# Fitting an antibody to the shell protein PduT

How do you cover a surface that is oily in one place and polar right beside it? That was the problem posed by the BMC domain of PduT, a microcompartment shell protein from Citrobacter freundii. Its site mixed aliphatic side chains with carboxylates and backbone groups, which are costly to strip of water unless they find new partners.

Target sequence: AIGILELTSIAKGMEAGDAMLKSANVNLLVSKTICPGKFLLMLGGDVGAVQQAIATGTSLAGDMLVDSLVLPNIHASVLPAIS

Starting antibody Fv: VH: QVQLVQSGAEVKKPGASVKVSCKAFGYRFTKYVMHWVRQAPGQGLEWVGWIIIIVGLTKYAQKFQGRVTMTRDTSISTAYMELSRLRSDDTAVYYCARELNYLIPDDSEVWGQGTMVTVSS VL: DIQMTQSPSSVSASVGDRVTIACRASQDIKKYLNWYQQRPGKAPQLLIYAASNLQSGVPSRFSGSGSGTDFTLTINSLQPEDFATYYCQQDDTGSWTFGGGTKLEIK

Predicted starting complex, target first:
Amino acid sequence: AIGILELTSIAKGMEAGDAMLKSANVNLLVSKTICPGKFLLMLGGDVGAVQQAIATGTSLAGDMLVDSLVLPNIHASVLPAIS
Amino acid sequence: QVQLVQSGAEVKKPGASVKVSCKAFGYRFTKYVMHWVRQAPGQGLEWVGWIIIIVGLTKYAQKFQGRVTMTRDTSISTAYMELSRLRSDDTAVYYCARELNYLIPDDSEVWGQGTMVTVSS
Amino acid sequence: DIQMTQSPSSVSASVGDRVTIACRASQDIKKYLNWYQQRPGKAPQLLIYAASNLQSGVPSRFSGSGSGTDFTLTINSLQPEDFATYYCQQDDTGSWTFGGGTKLEIK
């Protein structure tokens, strides 16, 4: 499974990313800015772990959350190299 | 109502490129994976690849690596598939399909109407 | 690459019959197998996902079973609208592979 979190704060995004990694057995795949004032996190792991991590990150993001998403059918191992 | 509407039929010569569009209606475009599937006349279904709409990350079937590019424009809820260096055996109906997410209650898989691409000399 | 072998390639049946279509994967795909119906000139429509779950709006005469490498679609009490081509499809890791299809024809 893949989890994706988009926020309006770089600092909150980094805080959320750290908390998500500590709360569940997930791997961080992407942690980057995507346009002025927006931050993207993408995680991989088992569906339950990814769901838990996204719930943690969503709660921490609060009003800075733009969007959250869990894609259960895509395994991180099939992702092409991210450039 | 959830719907995918594709661009019209195309006739191309060998060596050209084609770009097919797929406009999404009635749902949050960025919440889904979009697949592209083709079907040559009288033949079965062949997967071309997918795009994760929110991040723009793609995966292509090995057969199409180096010839296909999938993109999207989230401001107009539209996905694109471009196939280059066309050959006669690329003649097919090309479909976009929004993948089912079983974590979403009462979710469904939705297909576009198809776009006929004819490659002839 | 995962290969999907579908059998038979065609079947002739009458309204009211029970029809069974088989699909075999080249490796263990767990329960990550879908079934599609395609009428001539139309896009495919998902019938069954994850081997045995009916898509919303699909009649209960359709059922799916199997896991691992061997899967079956069953149509009980065949109706006139069921004459179409049926495809199996694996999505174990998010990439799709389709079977060769089974054309269901009226006898």

All structures and binding effects here were computed, and would need experiments to confirm them. HC and LC mark the binder's heavy and light chains, each numbered sequentially; residues with neither label belong to the target. Each candidate was made from, and compared with, the best design so far, the parent sequence.

## 1. LC position 94

The variant with serine in place of LC Gly94 was predicted to engage the target more strongly than the parent sequence did. Glycine had made a backbone hydrogen bond to target Asn73. Serine bonded to the backbones of both Asn73 and His75 and rested against Val78, plausibly anchoring this loop better, although HC Leu57 and LC Thr93 lost some packing. It was carried forward.

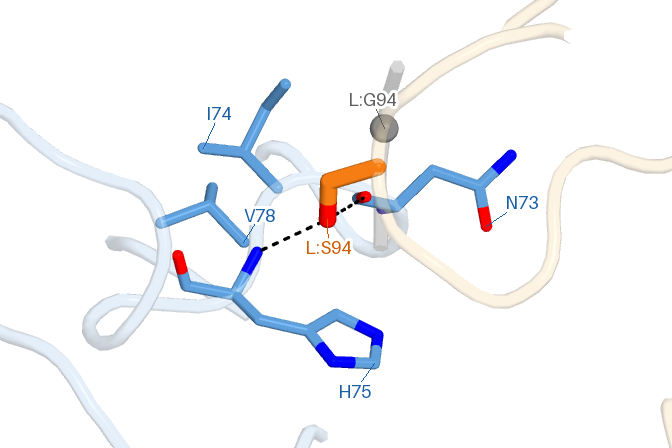
Serine (orange) in place of LC Gly94 (gray), with target Asn73, Ile74, His75 and Val78 in blue. Throughout, dashed lines are the polar contacts of just the one model drawn; the description keeps to bonds found in a majority of the models.

## 2. HC position 102

Substituting leucine in place of HC Tyr102 sharply reduced predicted affinity. Tyrosine had lain against target Pro72, whereas leucine found no lasting contact. Aromatic rings pair well with proline, and a branched side chain probably could not supply that flat face.

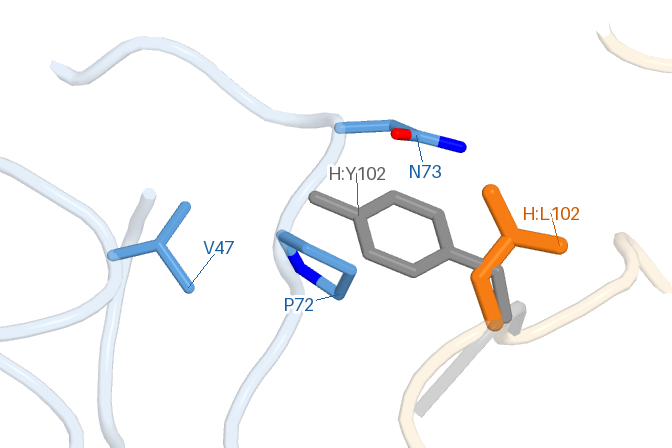
Leucine in place of HC Tyr102, with target Val47, Pro72 and Asn73.

## 3. HC position 55

There was reason to expect that isoleucine in place of HC Val55 made binding slightly weaker. Isoleucine kept valine's contacts with target Leu40 and Met42 and also reached Val30. Some neighbors gained packing, but HC Lys31 lost Leu69 and HC Ile52 lost Ile74, so the extra bulk may have shifted the fit without improving it.

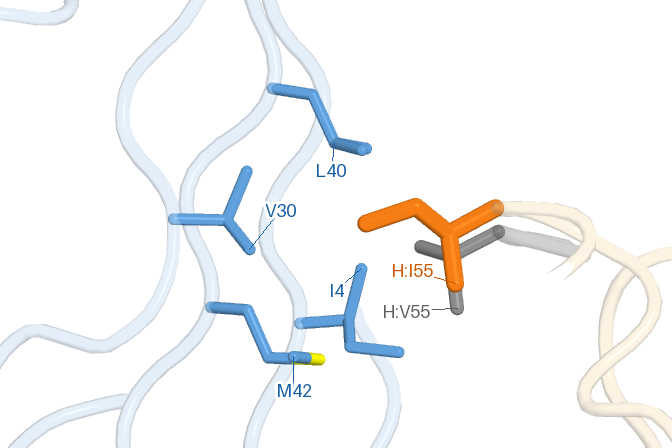
Isoleucine in place of HC Val55, with target Ile4, Val30, Leu40 and Met42.

## 4. HC position 104

Bearing lysine in place of HC Ile104, the binder was predicted to bind less strongly. Neither side chain held a persistent contact with the target, so the contacts left this loss unexplained.

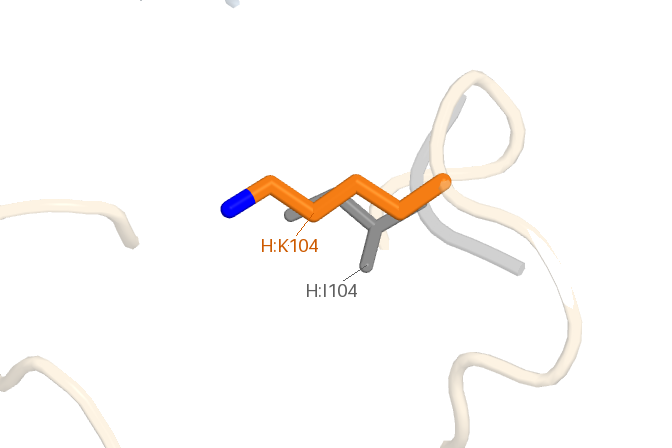
Lysine in place of HC Ile104, with no target residue close enough to draw.

## 5. HC position 52 and LC position 94

With tryptophan in place of HC Ile52 and valine in place of LC Ser94, the binder was expected to bind far less tightly. Isoleucine had nestled against target Leu71 and Ile74, and serine had bonded to Asn73 and His75. This candidate could not be placed reliably on the target, leaving its contacts unknown. Tryptophan's bulk, the missing hydroxyl or both might have been responsible.

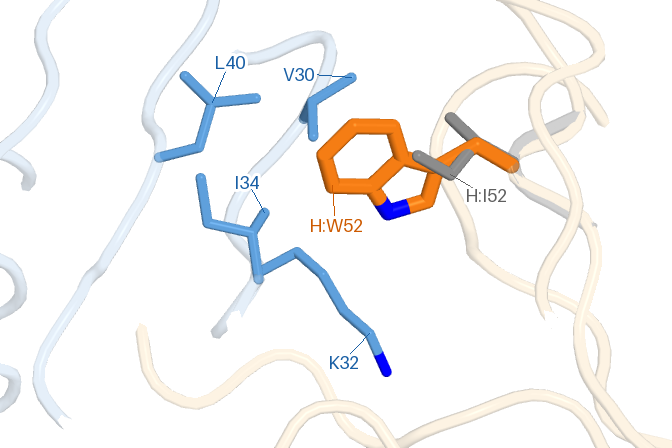
Tryptophan in place of HC Ile52, with the old binder laid onto the new pose beside target Val30, Lys32, Ile34 and Leu40.

## 6. HC position 33

The variant with alanine in place of HC Val33 was modelled as engaging the target less strongly than the parent sequence did. Valine had touched both Leu71 and Ile74 on the target, while alanine merely grazed Leu71. Removing two methyl groups probably left this hydrophobic patch poorly covered.

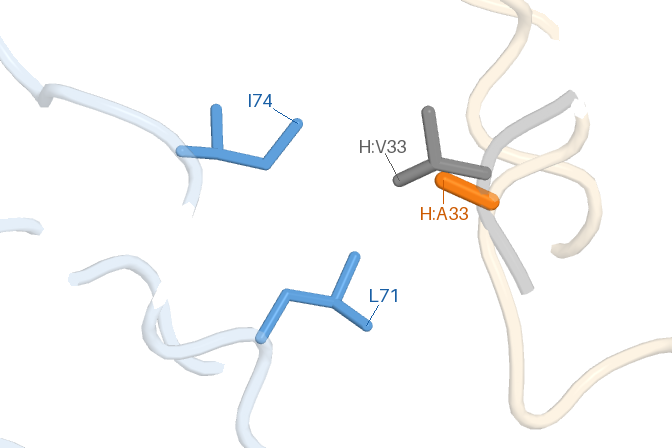
Alanine in place of HC Val33, with target Leu71 and Ile74.

## 7. HC positions 54 and 106

Together, arginine in place of HC Ile54 and asparagine in place of HC Asp106 enhanced predicted affinity. Isoleucine had leaned on target Ile4 and Leu69. Arginine kept Leu69 and formed salt bridges with Glu6 and Asp67, its long stem and charged tip apparently suiting this mixed surface. HC position 106 made no stable contact before or after, but this candidate alone could not divide the credit. Both substitutions entered the parent sequence.

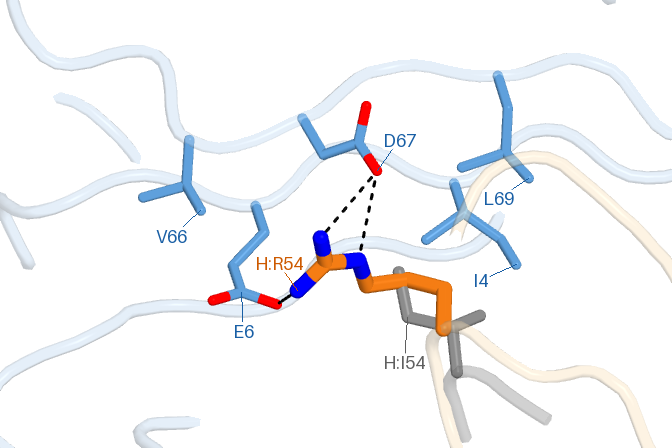
Arginine in place of HC Ile54, with target Ile4, Glu6, Asp67 and Leu69.

## 8. HC position 54

There was reason to expect that isoleucine in place of HC Arg54 made binding weaker. Isoleucine regained target Ile4 but gave up both salt bridges. Because HC Asn106 remained, this reversal isolated arginine's benefit, and suggested that pairing the carboxylates was worth more than extra nonpolar contact.

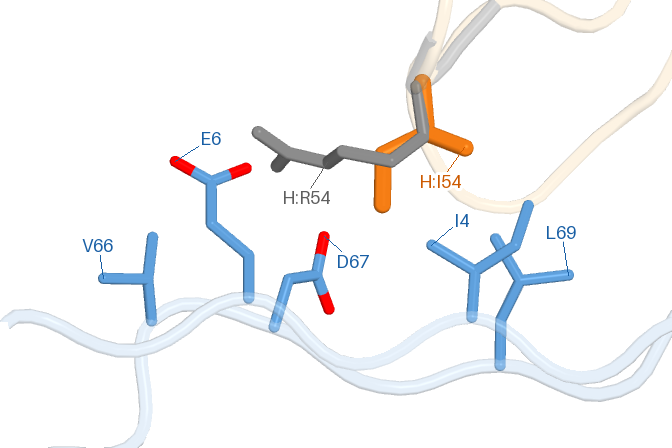
Isoleucine in place of HC Arg54, with target Ile4, Glu6, Asp67 and Leu69.

## 9. HC positions 54 and 100

Bearing isoleucine in place of HC Arg54 and glycine in place of HC Leu100, the binder was predicted to bind far less strongly. The salt bridges vanished again, and HC Thr30 and HC Ile52 lost target Asp67 and Leu71, respectively. The drop exceeded that for isoleucine alone, implicating glycine too. Since leucine and glycine each only brushed Asn73, a loosened binder loop was one possible cause.

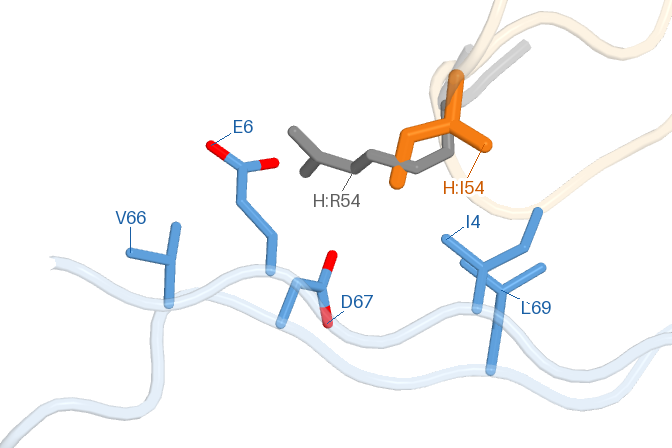
Isoleucine in place of HC Arg54 in the double substitution, with target Ile4, Glu6, Asp67 and Leu69.

## 10. HC position 28

With asparagine in place of HC Arg28, the binder was expected to bind about as tightly. Arginine's salt bridge to target Asp67 disappeared, and asparagine offered no lasting replacement. That bridge may have been dispensable because Asp67 had other partners, including HC Lys31 and HC Arg54. The parent sequence kept its arginine.

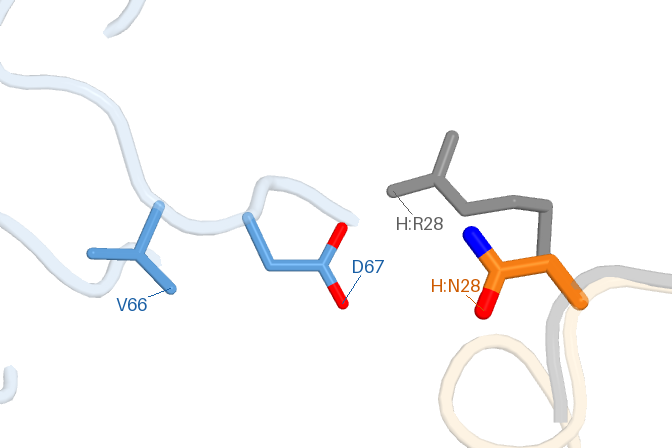
Asparagine in place of HC Arg28, with target Val66 and Asp67.

## 11. HC position 108

The variant with valine in place of HC Ser108 was computed to engage the target about as strongly as the parent sequence did. Neither residue settled against the target, and a hydrogen bond gained between HC Glu99 and Asn73 brought no evident advantage. Serine stayed.

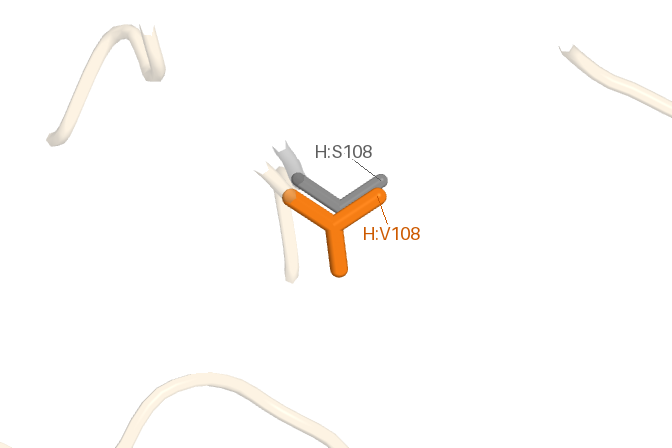
Valine in place of HC Ser108, with no target residue near enough to show.

## 12. LC position 95

Substituting threonine in place of LC Ser95 slightly enhanced predicted affinity. Neither touched the target consistently, so the contacts offered no explanation for this small gain. Threonine joined the parent sequence.

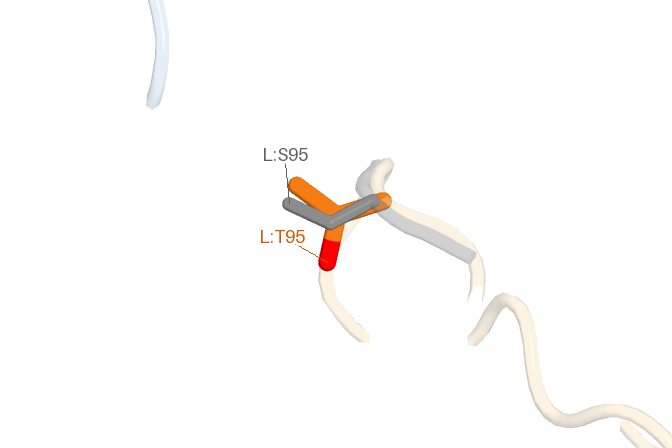
Threonine in place of LC Ser95, with no target residue close enough to draw.

## 13. LC position 93

There was reason to expect that asparagine in place of LC Thr93 made binding neither appreciably stronger nor weaker. Both only skimmed target Val78. LC Asp91 gained a hydrogen bond to Asn73 and LC Ser94 reached Ile74, to little apparent effect, and the substitution was not kept.

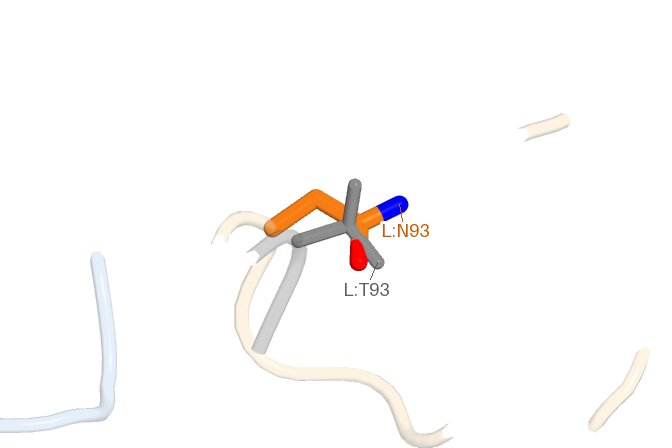
Asparagine in place of LC Thr93, with no target residue near enough to show.

## 14. HC position 102

Bearing serine in place of HC Tyr102, the binder was predicted to bind far less strongly. Serine scarcely reached target Pro72, where the ring had rested. Neither a small hydroxyl-bearing residue nor hydrophobic leucine had replaced tyrosine successfully, which pointed to the ring's size and shape.

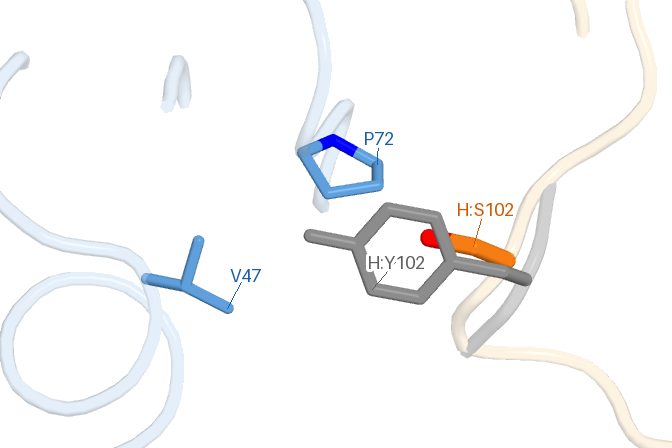
Serine in place of HC Tyr102, with target Val47 and Pro72.

## The resulting design and its lessons

The best design came from candidate 12, combining LC Ser94, LC Thr95, HC Arg54 and HC Asn106. It was predicted to bind far more strongly than the starting antibody, through a confidently modelled interface.

Final sequence: VH: QVQLVQSGAEVKKPGASVKVSCKAFGYRFTKYVMHWVRQAPGQGLEWVGWIIIRVGLTKYAQKFQGRVTMTRDTSISTAYMELSRLRSDDTAVYYCARELNYLIPNDSEVWGQGTMVTVSS VL: DIQMTQSPSSVSASVGDRVTIACRASQDIKKYLNWYQQRPGKAPQLLIYAASNLQSGVPSRFSGSGSGTDFTLTINSLQPEDFATYYCQQDDTSTWTFGGGTKLEIK

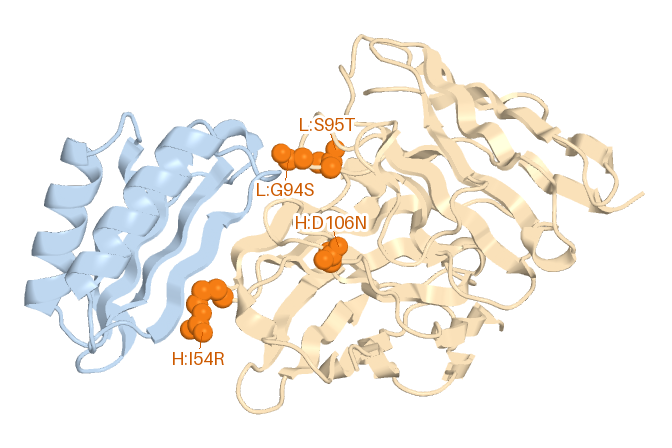
The whole final complex, with the target pale blue, the binder pale orange and side chains that differ from the start as orange spheres.

So what did this target want? The predictions favored a long, positive side chain at HC 54 to span target Glu6 and Asp67, an aromatic ring at HC 102 against Pro72, and a small hydrogen-bonding residue at LC 94 for the backbones of Asn73 and His75. On the hydrophobic patches they favored valine, over alanine at HC 33 and narrowly over isoleucine at HC 55. HC Lys31, HC Trp50, HC Asn101 and HC Leu103 also carried the modelled interface, but were never varied.

The predictions argued against removing that ring or the charge at HC 54, and against combining tryptophan at HC 52 with valine at LC 94. They also disfavored lysine at HC 104 and probably glycine at HC 100, so even loop residues with little target contact could not be assumed free to change.